Side-chain replacements in a nanobody against a DUF4440 domain-containing protein

Target, a DUF4440 domain-containing protein from Euryarchaeota: MTLPGTPGPLATVLLAHEKARARAWKEKNTRALDVLLAPDFVEINALGRFSKKEVLKTLLPSLTLHEFIISDPRMVVASPDAAVLIYQCIEDITLKGQRIFGTFHVAAHYAKRENKWVLLVWQITPVSC

Starting nanobody, numbered sequentially like the target: QVQLVESGGGLVQAGGSLRLSCAASGYTFSRLTMGWYRQAPGKERELVAGISAGDGKAYYADSVKGRFTISRDNAKNTVYLQMNSLKPEDTAVYYCAAGDPPSMFTTYWGQGTQVTVSS

This is the structural model for those sequences.
């Protein structure tokens, strides 16, 4: 555990994973995304709840990610092998011909499995003021 | 419905400055994620700068970082784009955009204002 205001080694790793996840979405890189996601991965968003298979085969082809900008990251550590990275983002996407632009909160739940950090649950919620 | 009206566009020499304004009405402005997009002929509309609803965090495309500044005035329901050190490649129609994801999965757009930067 590092001091407040200084990102620790784990927080740096998980933030890099989140940036890699966004890059895989932008590039529609199914293999890169597959490596990042746990086999039992679940995404929860305003459209519903999606399994890894549904994300890779349905969401990824139907959604274009233009920009995903992370700010104010913090981490909640559950155990040496489980942590949640929480952050705010600006997201710019096209879905079914609609351009969606907004501010969201993300909870990205990571677990260390077979000596590798993988994304278990990814939840995104619109910012409500 | 959100209505957005841009102003401040025009013709300017390279190296010059312009300030774009966008007045928003028909909604609670503080809940909106505000942004400026631009579209040059033959190119896709791209996000140039954005400012979040929550913490007011600003985003800038790499091509404008350090030259453009986005700001918002919630009392006036207005978002601004200060554009300094303008280049011919900044020539485009600039659109004000507003996002309110809880209401709809749709971005609201202004009609756009032309910015032309001559050599």
């Amino acid at each position: 555990m590092t001091l407040p205001g200084t990102p620790g080694p784990l927080a740096t790793v998980l933030l890099a994973h989140e940036k890699a996840r966004a890059r895989a979405w932008k590039e529609k890189n199914t293999r890169a995304l597959d490596v990042l996601l746990a086999p039992d991965f679940v995404e929860i968003n305003a459209l519903g709840r999606f399994s890894k298979k549904e994300v890779l085969k349905t969401l990824l082809p139907s959604l274009t990610l233009h920009e995903f900008i992370i700010s104010d990251p913090r981490m909640v550590v559950a155990s040496p092998d489980a942590a949640v990275l929480i952050y705010q983002c600006i997201e710019d996407i096209t879905l079914k011909g609609q351009r969606i632009f907004g501010t969201f909160h993300v909870a990205a739940h990571y677990a260390k499995r077979e000596n590798k950090w993988v994304l278990l649950v990814w939840q995104i919620t619109p910012v409500s003021c | 419905q959100v209505q957005l009206v841009e102003s401040g566009g025009g013709l300017v020499q390279a190296g010059g400055s312009l300030r774009l304004s966008c007045a928003a009405s028909g909604y609670t402005f503080s809940r909106l994620t505000m942004g400026w997009y631009r579209q040059a002929p033959g190119k896709e509309r791209e996000l140039v700068a954005g400012i979040s609803a929550g913490d007011g965090k600003a985003y800038y495309a790499d091509s404008v970082k350090g030259r453009f500044t986005i700001s918002r005035d919630n009392a006036k329901n207005t978002v601004y784009l200060q554009m300094n050190s303008l280049k011919p490649e900044d020539t485009a129609v600039y659109y004000c955009a507003a996002g309110d994801p809880p209401s709809m999965f749709t971005t609201y757009w202004g009609q756009g204002t032309q910015v032309t930067v001559s050599s």

All structures and binding outcomes described here were predicted computationally, not measured.

Variant 1. With M34I and Y59L, predicted binding deteriorated relative to the parent sequence, here the starting nanobody. In CDR2, Tyr59 had hydrogen-bonded to target Glu67 and packed against Glu67 and Ile69. Leucine, which has no hydroxyl, lay against target Ile69 and Ile90 instead. CDR1 position 34 only grazed the target with either side chain, and the two effects were not separated.

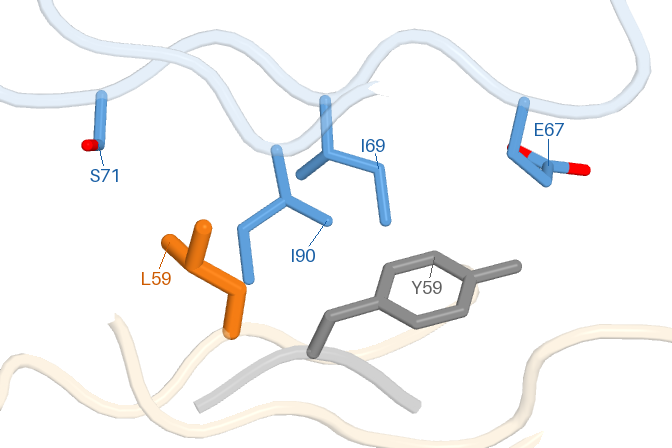
Y59L, with the old side chain in gray, the new one in orange, and target Glu67, Ile69, Ser71 and Ile90 in blue. Here and below, any dashes link polar atoms that lie close in one sampled model; the discussion ignores those that don't recur across predictions.

Variant 2. Owing to A98F, the modelled complex weakened. Like the alanine before it, this CDR3 phenylalanine scarcely reached target Phe101, while binder Ser52 lost its packing against target Thr103. The ring may have disturbed its neighbors without adding useful contact.

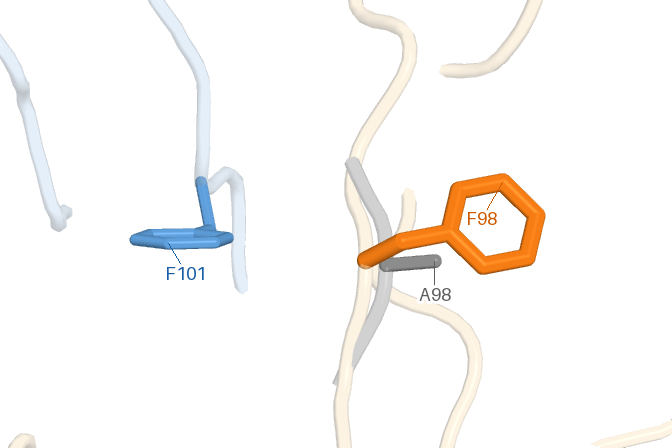
A98F beside target Phe101.

Variant 3. Against the parent sequence, T33G with T106F was predicted to make a poorer binder. In CDR1, Thr33 had packed against target Phe101 and Gly102 and hydrogen-bonded to both the side chain and backbone of Thr103. Glycine kept almost none of this, and CDR3 Phe106 found no stable partner. Losing Thr33 was the likelier cause, though it was not isolated.

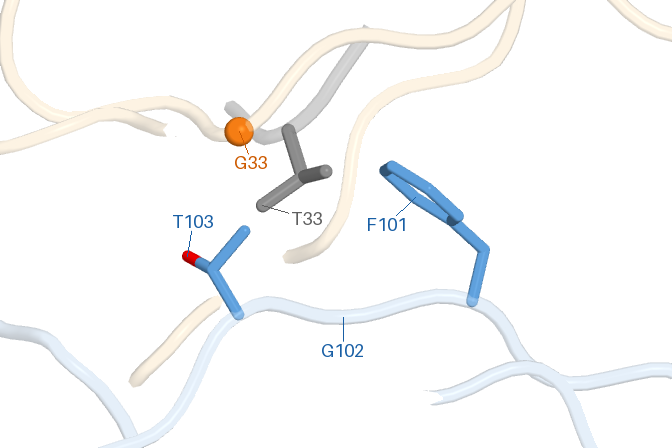
T33G with target Phe101, Gly102 and Thr103.

Variant 4. For G35Y, predicted binding deteriorated sharply. CDR1 Gly35 had been in marginal contact with target Phe101, and with tyrosine no reliable binding pose emerged. There was probably no room for a ring there.

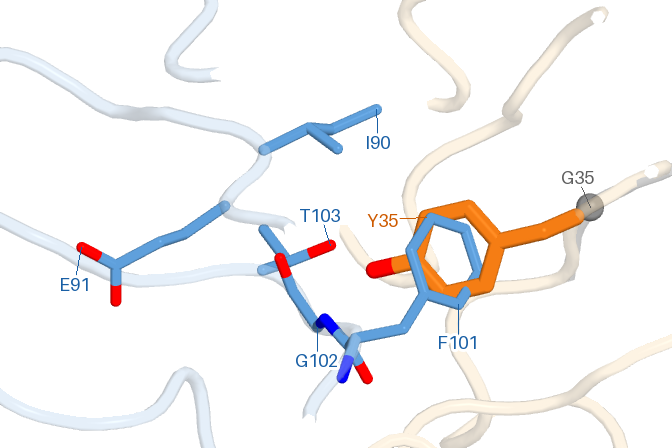
G35Y laid onto the earlier design's pose, with target Ile90, Phe101 and Thr103.

Variant 5. After P101G and F105Y, both in CDR3, the modelled complex held about as before. Glycine gave up the proline's packing against target Gly102 and Pro126, while tyrosine extended the phenylalanine's contact with target Ile100 to Ala46 and Phe104. Loss and gain may have cancelled, or both may have been minor. The parent sequence stayed unchanged.

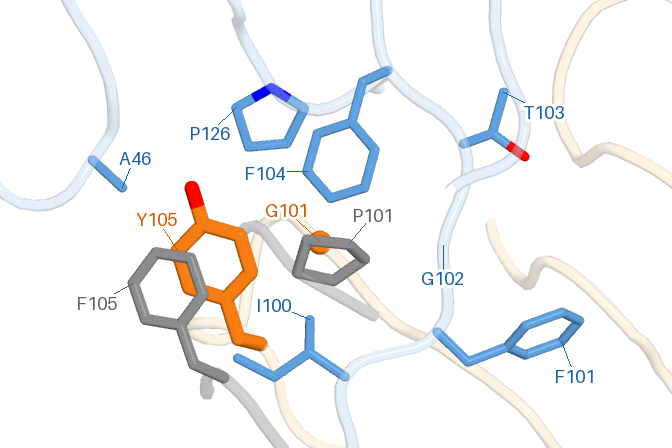
F105Y and P101G with target Ala46, Ile100, Gly102, Phe104 and Pro126.

Variant 6. A97P was predicted to leave a far poorer binder than the parent sequence. Ala97, at the base of CDR3, had only brushed target Phe101, and the variant had no dependable pose. Proline lacks a backbone amide hydrogen and may have distorted the strand leading into the loop.

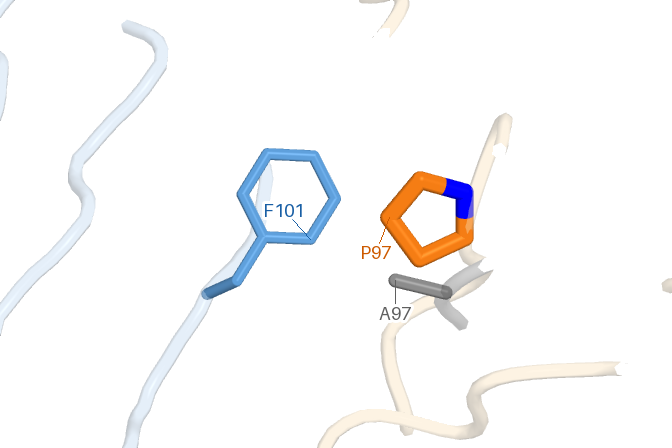
A97P beside target Phe101.

Variant 7. With P102H, predicted binding was essentially unchanged. This CDR3 proline had lightly touched target Pro126 and Val127, and histidine touched Ser128 just as lightly. The position appeared peripheral, and the replacement was not kept.

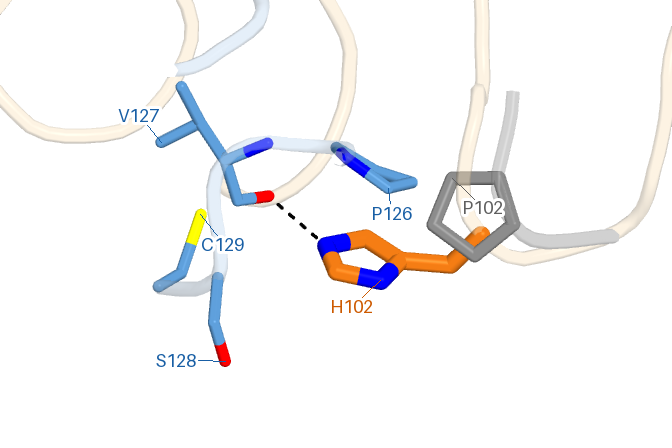
P102H with target Pro126, Val127, Ser128 and Cys129.

Variant 8. Owing to A53L, the modelled complex strengthened. CDR2 Ala53 had made a backbone hydrogen bond to target Thr103, whereas leucine had no lasting target contact. Elsewhere, binder Thr33, Leu47 and Tyr59 gained packing against target Thr103, Ile90 and Cys89, respectively, although Tyr59 lost its bond to Glu67. The benefit was probably indirect, through a reseating of the binder. This variant became the parent sequence.

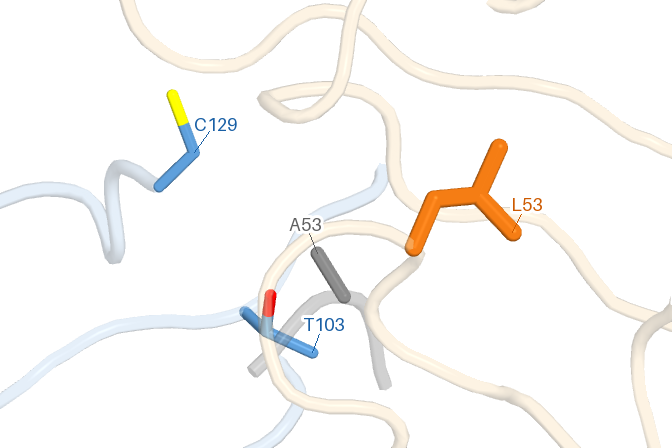
A53L with target Thr103 and Cys129.

Variant 9. Against the new parent sequence, F105N was predicted to make a better binder. Phe105 by now only skimmed target Ile100, as did asparagine, but neighboring binder Thr106 gained a hydrogen bond to the backbone of target Arg99. Exchanging an underused hydrophobic ring for a small polar group may have let CDR3 settle against that strand. The replacement was carried forward.

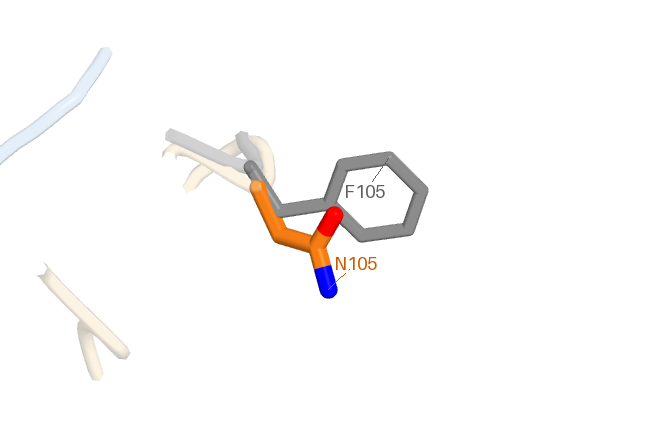
F105N, with no target residue close enough to be drawn.

Variant 10. For A97K, predicted binding deteriorated. Lysine kept the packing that alanine now made against target Phe101 and formed a salt bridge with Asp92, but it also approached the like-charged Arg99. Binder Thr33 lost a hydrogen bond to target Thr103, Arg45 lost one to Arg99, and Tyr37 no longer packed against Asp92. Crowding and repulsion plausibly outweighed the salt bridge.

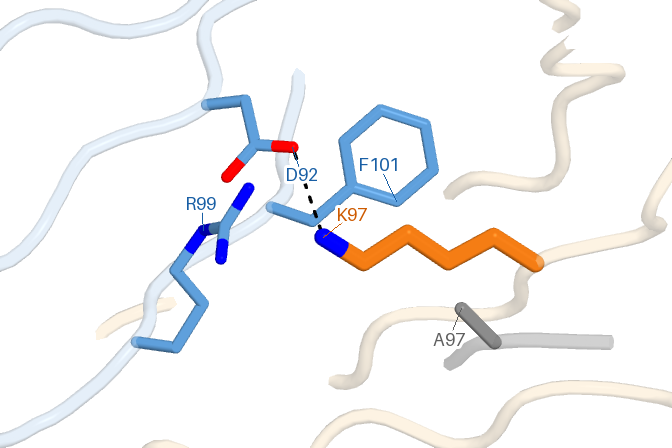
A97K with target Asp92, Arg99 and Phe101.

Variant 11. Following D55S and Y59D in CDR2, the modelled complex weakened. Ser55 did not retain the aspartate's hydrogen bond to target Gln88. Tyr59 had covered target Ile69, Cys89, Ile90 and Thr103, whereas aspartate kept only Ile90 and added a hydrogen bond to Ser71. A short, charged side chain seemed ill suited to this largely nonpolar patch, though either replacement could have contributed.

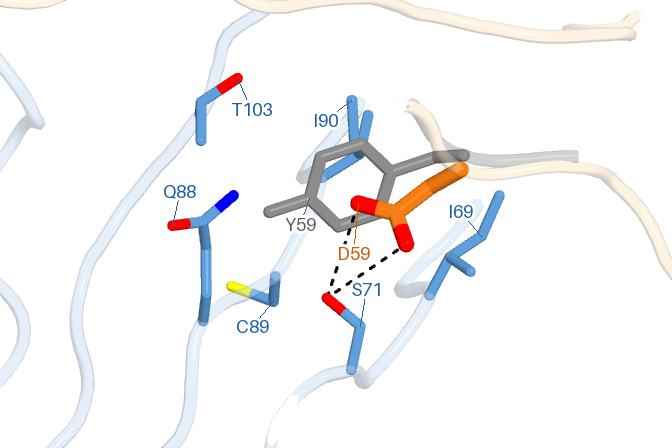
Y59D with target Ile69, Ser71, Cys89, Ile90 and Thr103.

Variant 12. T33V was predicted to leave a poorer binder than the parent sequence. Valine, close to threonine in shape, still packed against target Phe101, Gly102 and Thr103, but lost the Ile90 contact and the hydrogen bonds to Thr103. This pointed to the hydroxyl as an important part of Thr33.

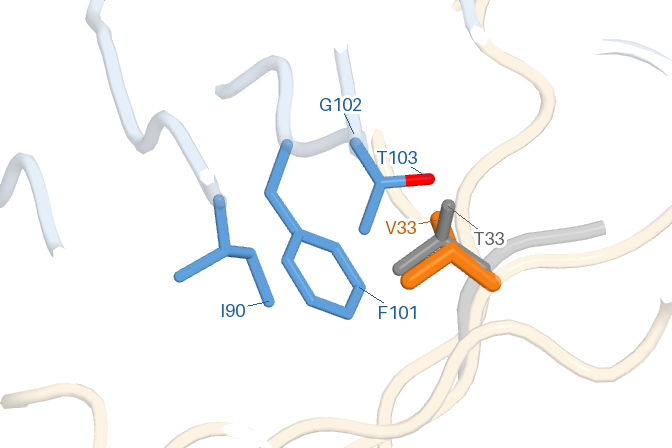
T33V with target Ile90, Phe101, Gly102 and Thr103.

Variant 13. With P101N, predicted binding remained about the same. Proline had rested on target Gly102, Phe104 and Pro126. Asparagine kept only Gly102 but hydrogen-bonded to the side chain and backbone of Thr103. The exchange of packing for polar contacts appeared even, and it was not adopted.

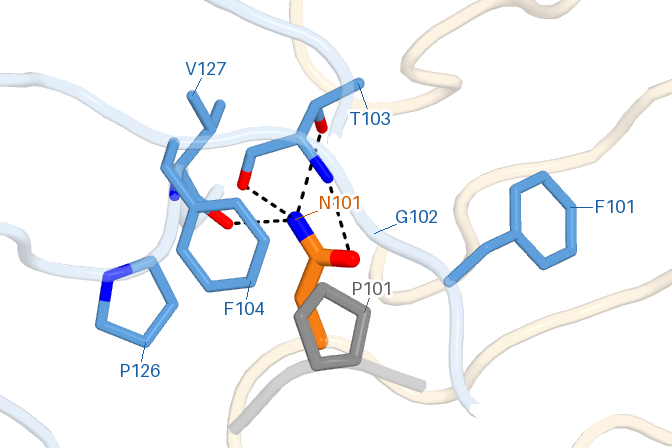
P101N with target Gly102, Thr103, Phe104 and Pro126.

Variant 14. Owing to G54M and P101S together, the modelled complex strengthened. CDR2 Gly54 had hardly reached target Cys129, whereas the long, flexible methionine lay along Val127, Ser128 and Cys129. Ser101 kept the proline's packing against target Phe104 and Pro126 and hydrogen-bonded to the Thr103 backbone. Binder Met104 also gained packing against target Ile100 and Phe104, and Thr107 a bond to the Phe101 backbone. Both replacements entered the parent sequence.

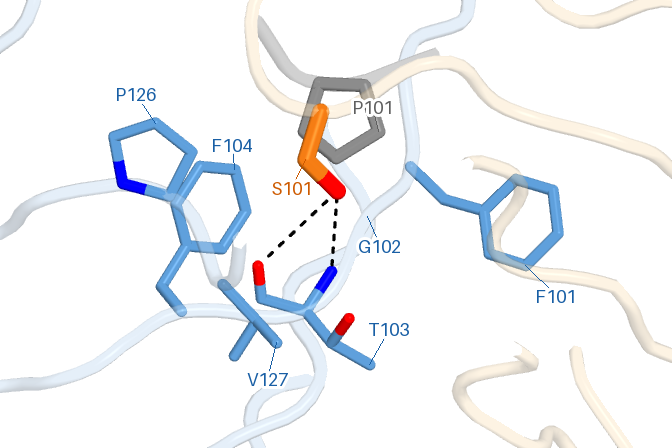
P101S with target Gly102, Thr103, Phe104 and Pro126.

Variant 15. Against that parent sequence, the reversion S101P was predicted to make an equivalent binder. Proline regained contact with target Gly102 and gave up the serine's hydrogen bond to Thr103. Because Met54 remained, it was probably the main source of the preceding gain. Ser101 was retained.

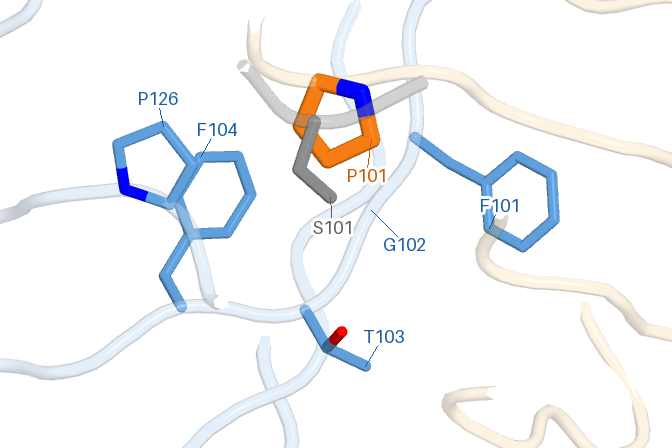
S101P with target Gly102, Thr103, Phe104 and Pro126.

Variant 16. For K57H with A97L, predicted binding deteriorated severely, and the binder adopted a different pose. CDR2 Lys57 had packed against target Ser71 and formed a salt bridge with Asp72, but histidine ended up against Arg99. Position 97 moved from target Phe101 to Ile90. Either the lost charge pair or the bulkier leucine could have displaced the binder.

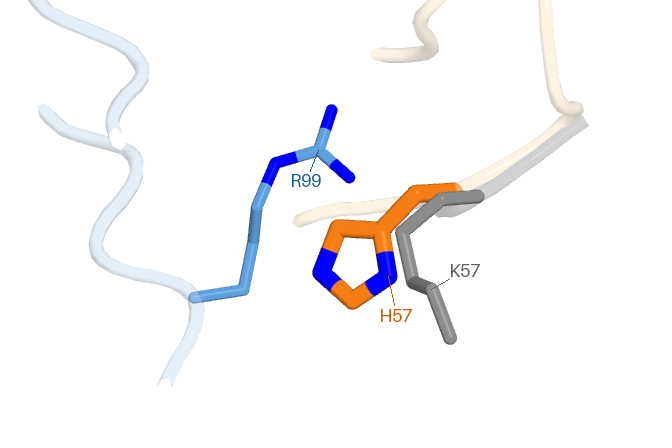
K57H with target Arg99, the old binder laid onto the new pose.

Variant 17. After T33S and G50I, the modelled complex weakened greatly. Serine kept a hydrogen bond to target Thr103 but lost the threonine's packing and its bond to the target backbone. CDR2 Ile50 pressed against target Ile90 and Phe101, where glycine had barely reached Ile90. Binder Leu47, Ser52 and Tyr59 all lost packing, so isoleucine may have acted as a wedge, although its effect was not isolated.

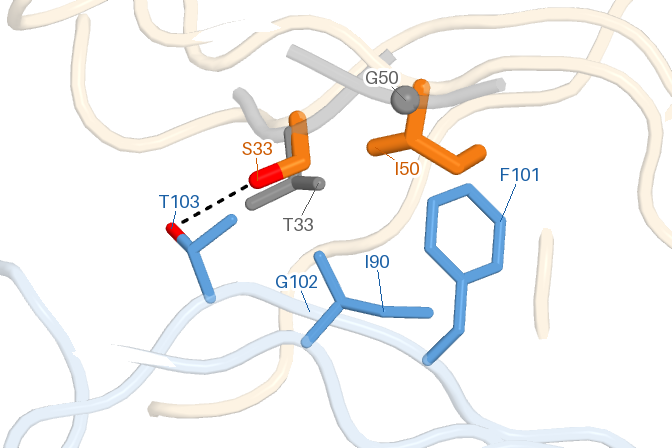
T33S and G50I with target Ile90, Phe101, Gly102 and Thr103.

The best design was variant 14, carrying A53L, G54M, P101S and F105N. It was predicted to bind far better than the starting nanobody, with a confidently modelled interface.

Final sequence: QVQLVESGGGLVQAGGSLRLSCAASGYTFSRLTMGWYRQAPGKERELVAGISLMDGKAYYADSVKGRFTISRDNAKNTVYLQMNSLKPEDTAVYYCAAGDSPSMNTTYWGQGTQVTVSS

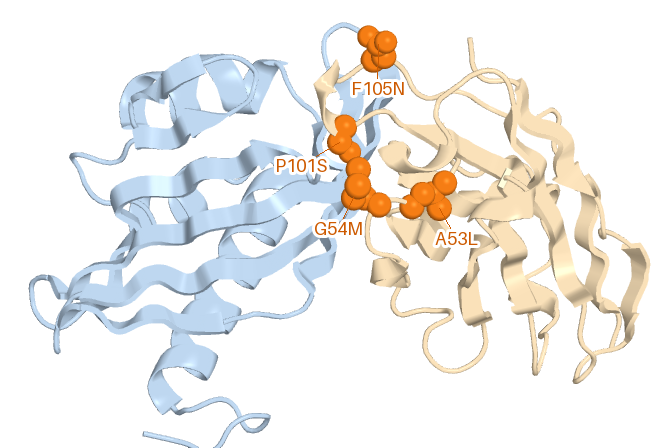
The whole final complex, with the target in pale blue, the binder in pale orange and side chains that differ from the start as orange spheres.

The predictions favored a binder lying closely along the target strand from Arg99 to Phe104. At binder position 33 they favored threonine, which combined packing with hydrogen bonds to target Thr103. Binder Thr106 and Thr107 bonded to the backbone of that strand, while framework Tyr37 engaged target Asp92 and Phe101, and Arg45 and Trp109 met Arg99, though these framework residues were never varied. In CDR2, the preferred pattern was a broad aromatic Tyr59 over target Ile69 and Ile90, Asp55 bonded to Gln88, and positive Lys57 opposite Asp72, although these three were changed only in paired replacements.

Predicted gains came at the margins, with leucine at binder position 53, methionine at 54 reaching target Val127 to Cys129, and asparagine at 105. Binder positions 101 and 102 tolerated the alternatives tried. The predictions argued against enlarging Gly35, Ala97, Ala98 and possibly Gly50, the small binder residues near target Phe101 and Ile90, and against proline at 97 or a new salt bridge that placed a positive charge beside target Arg99.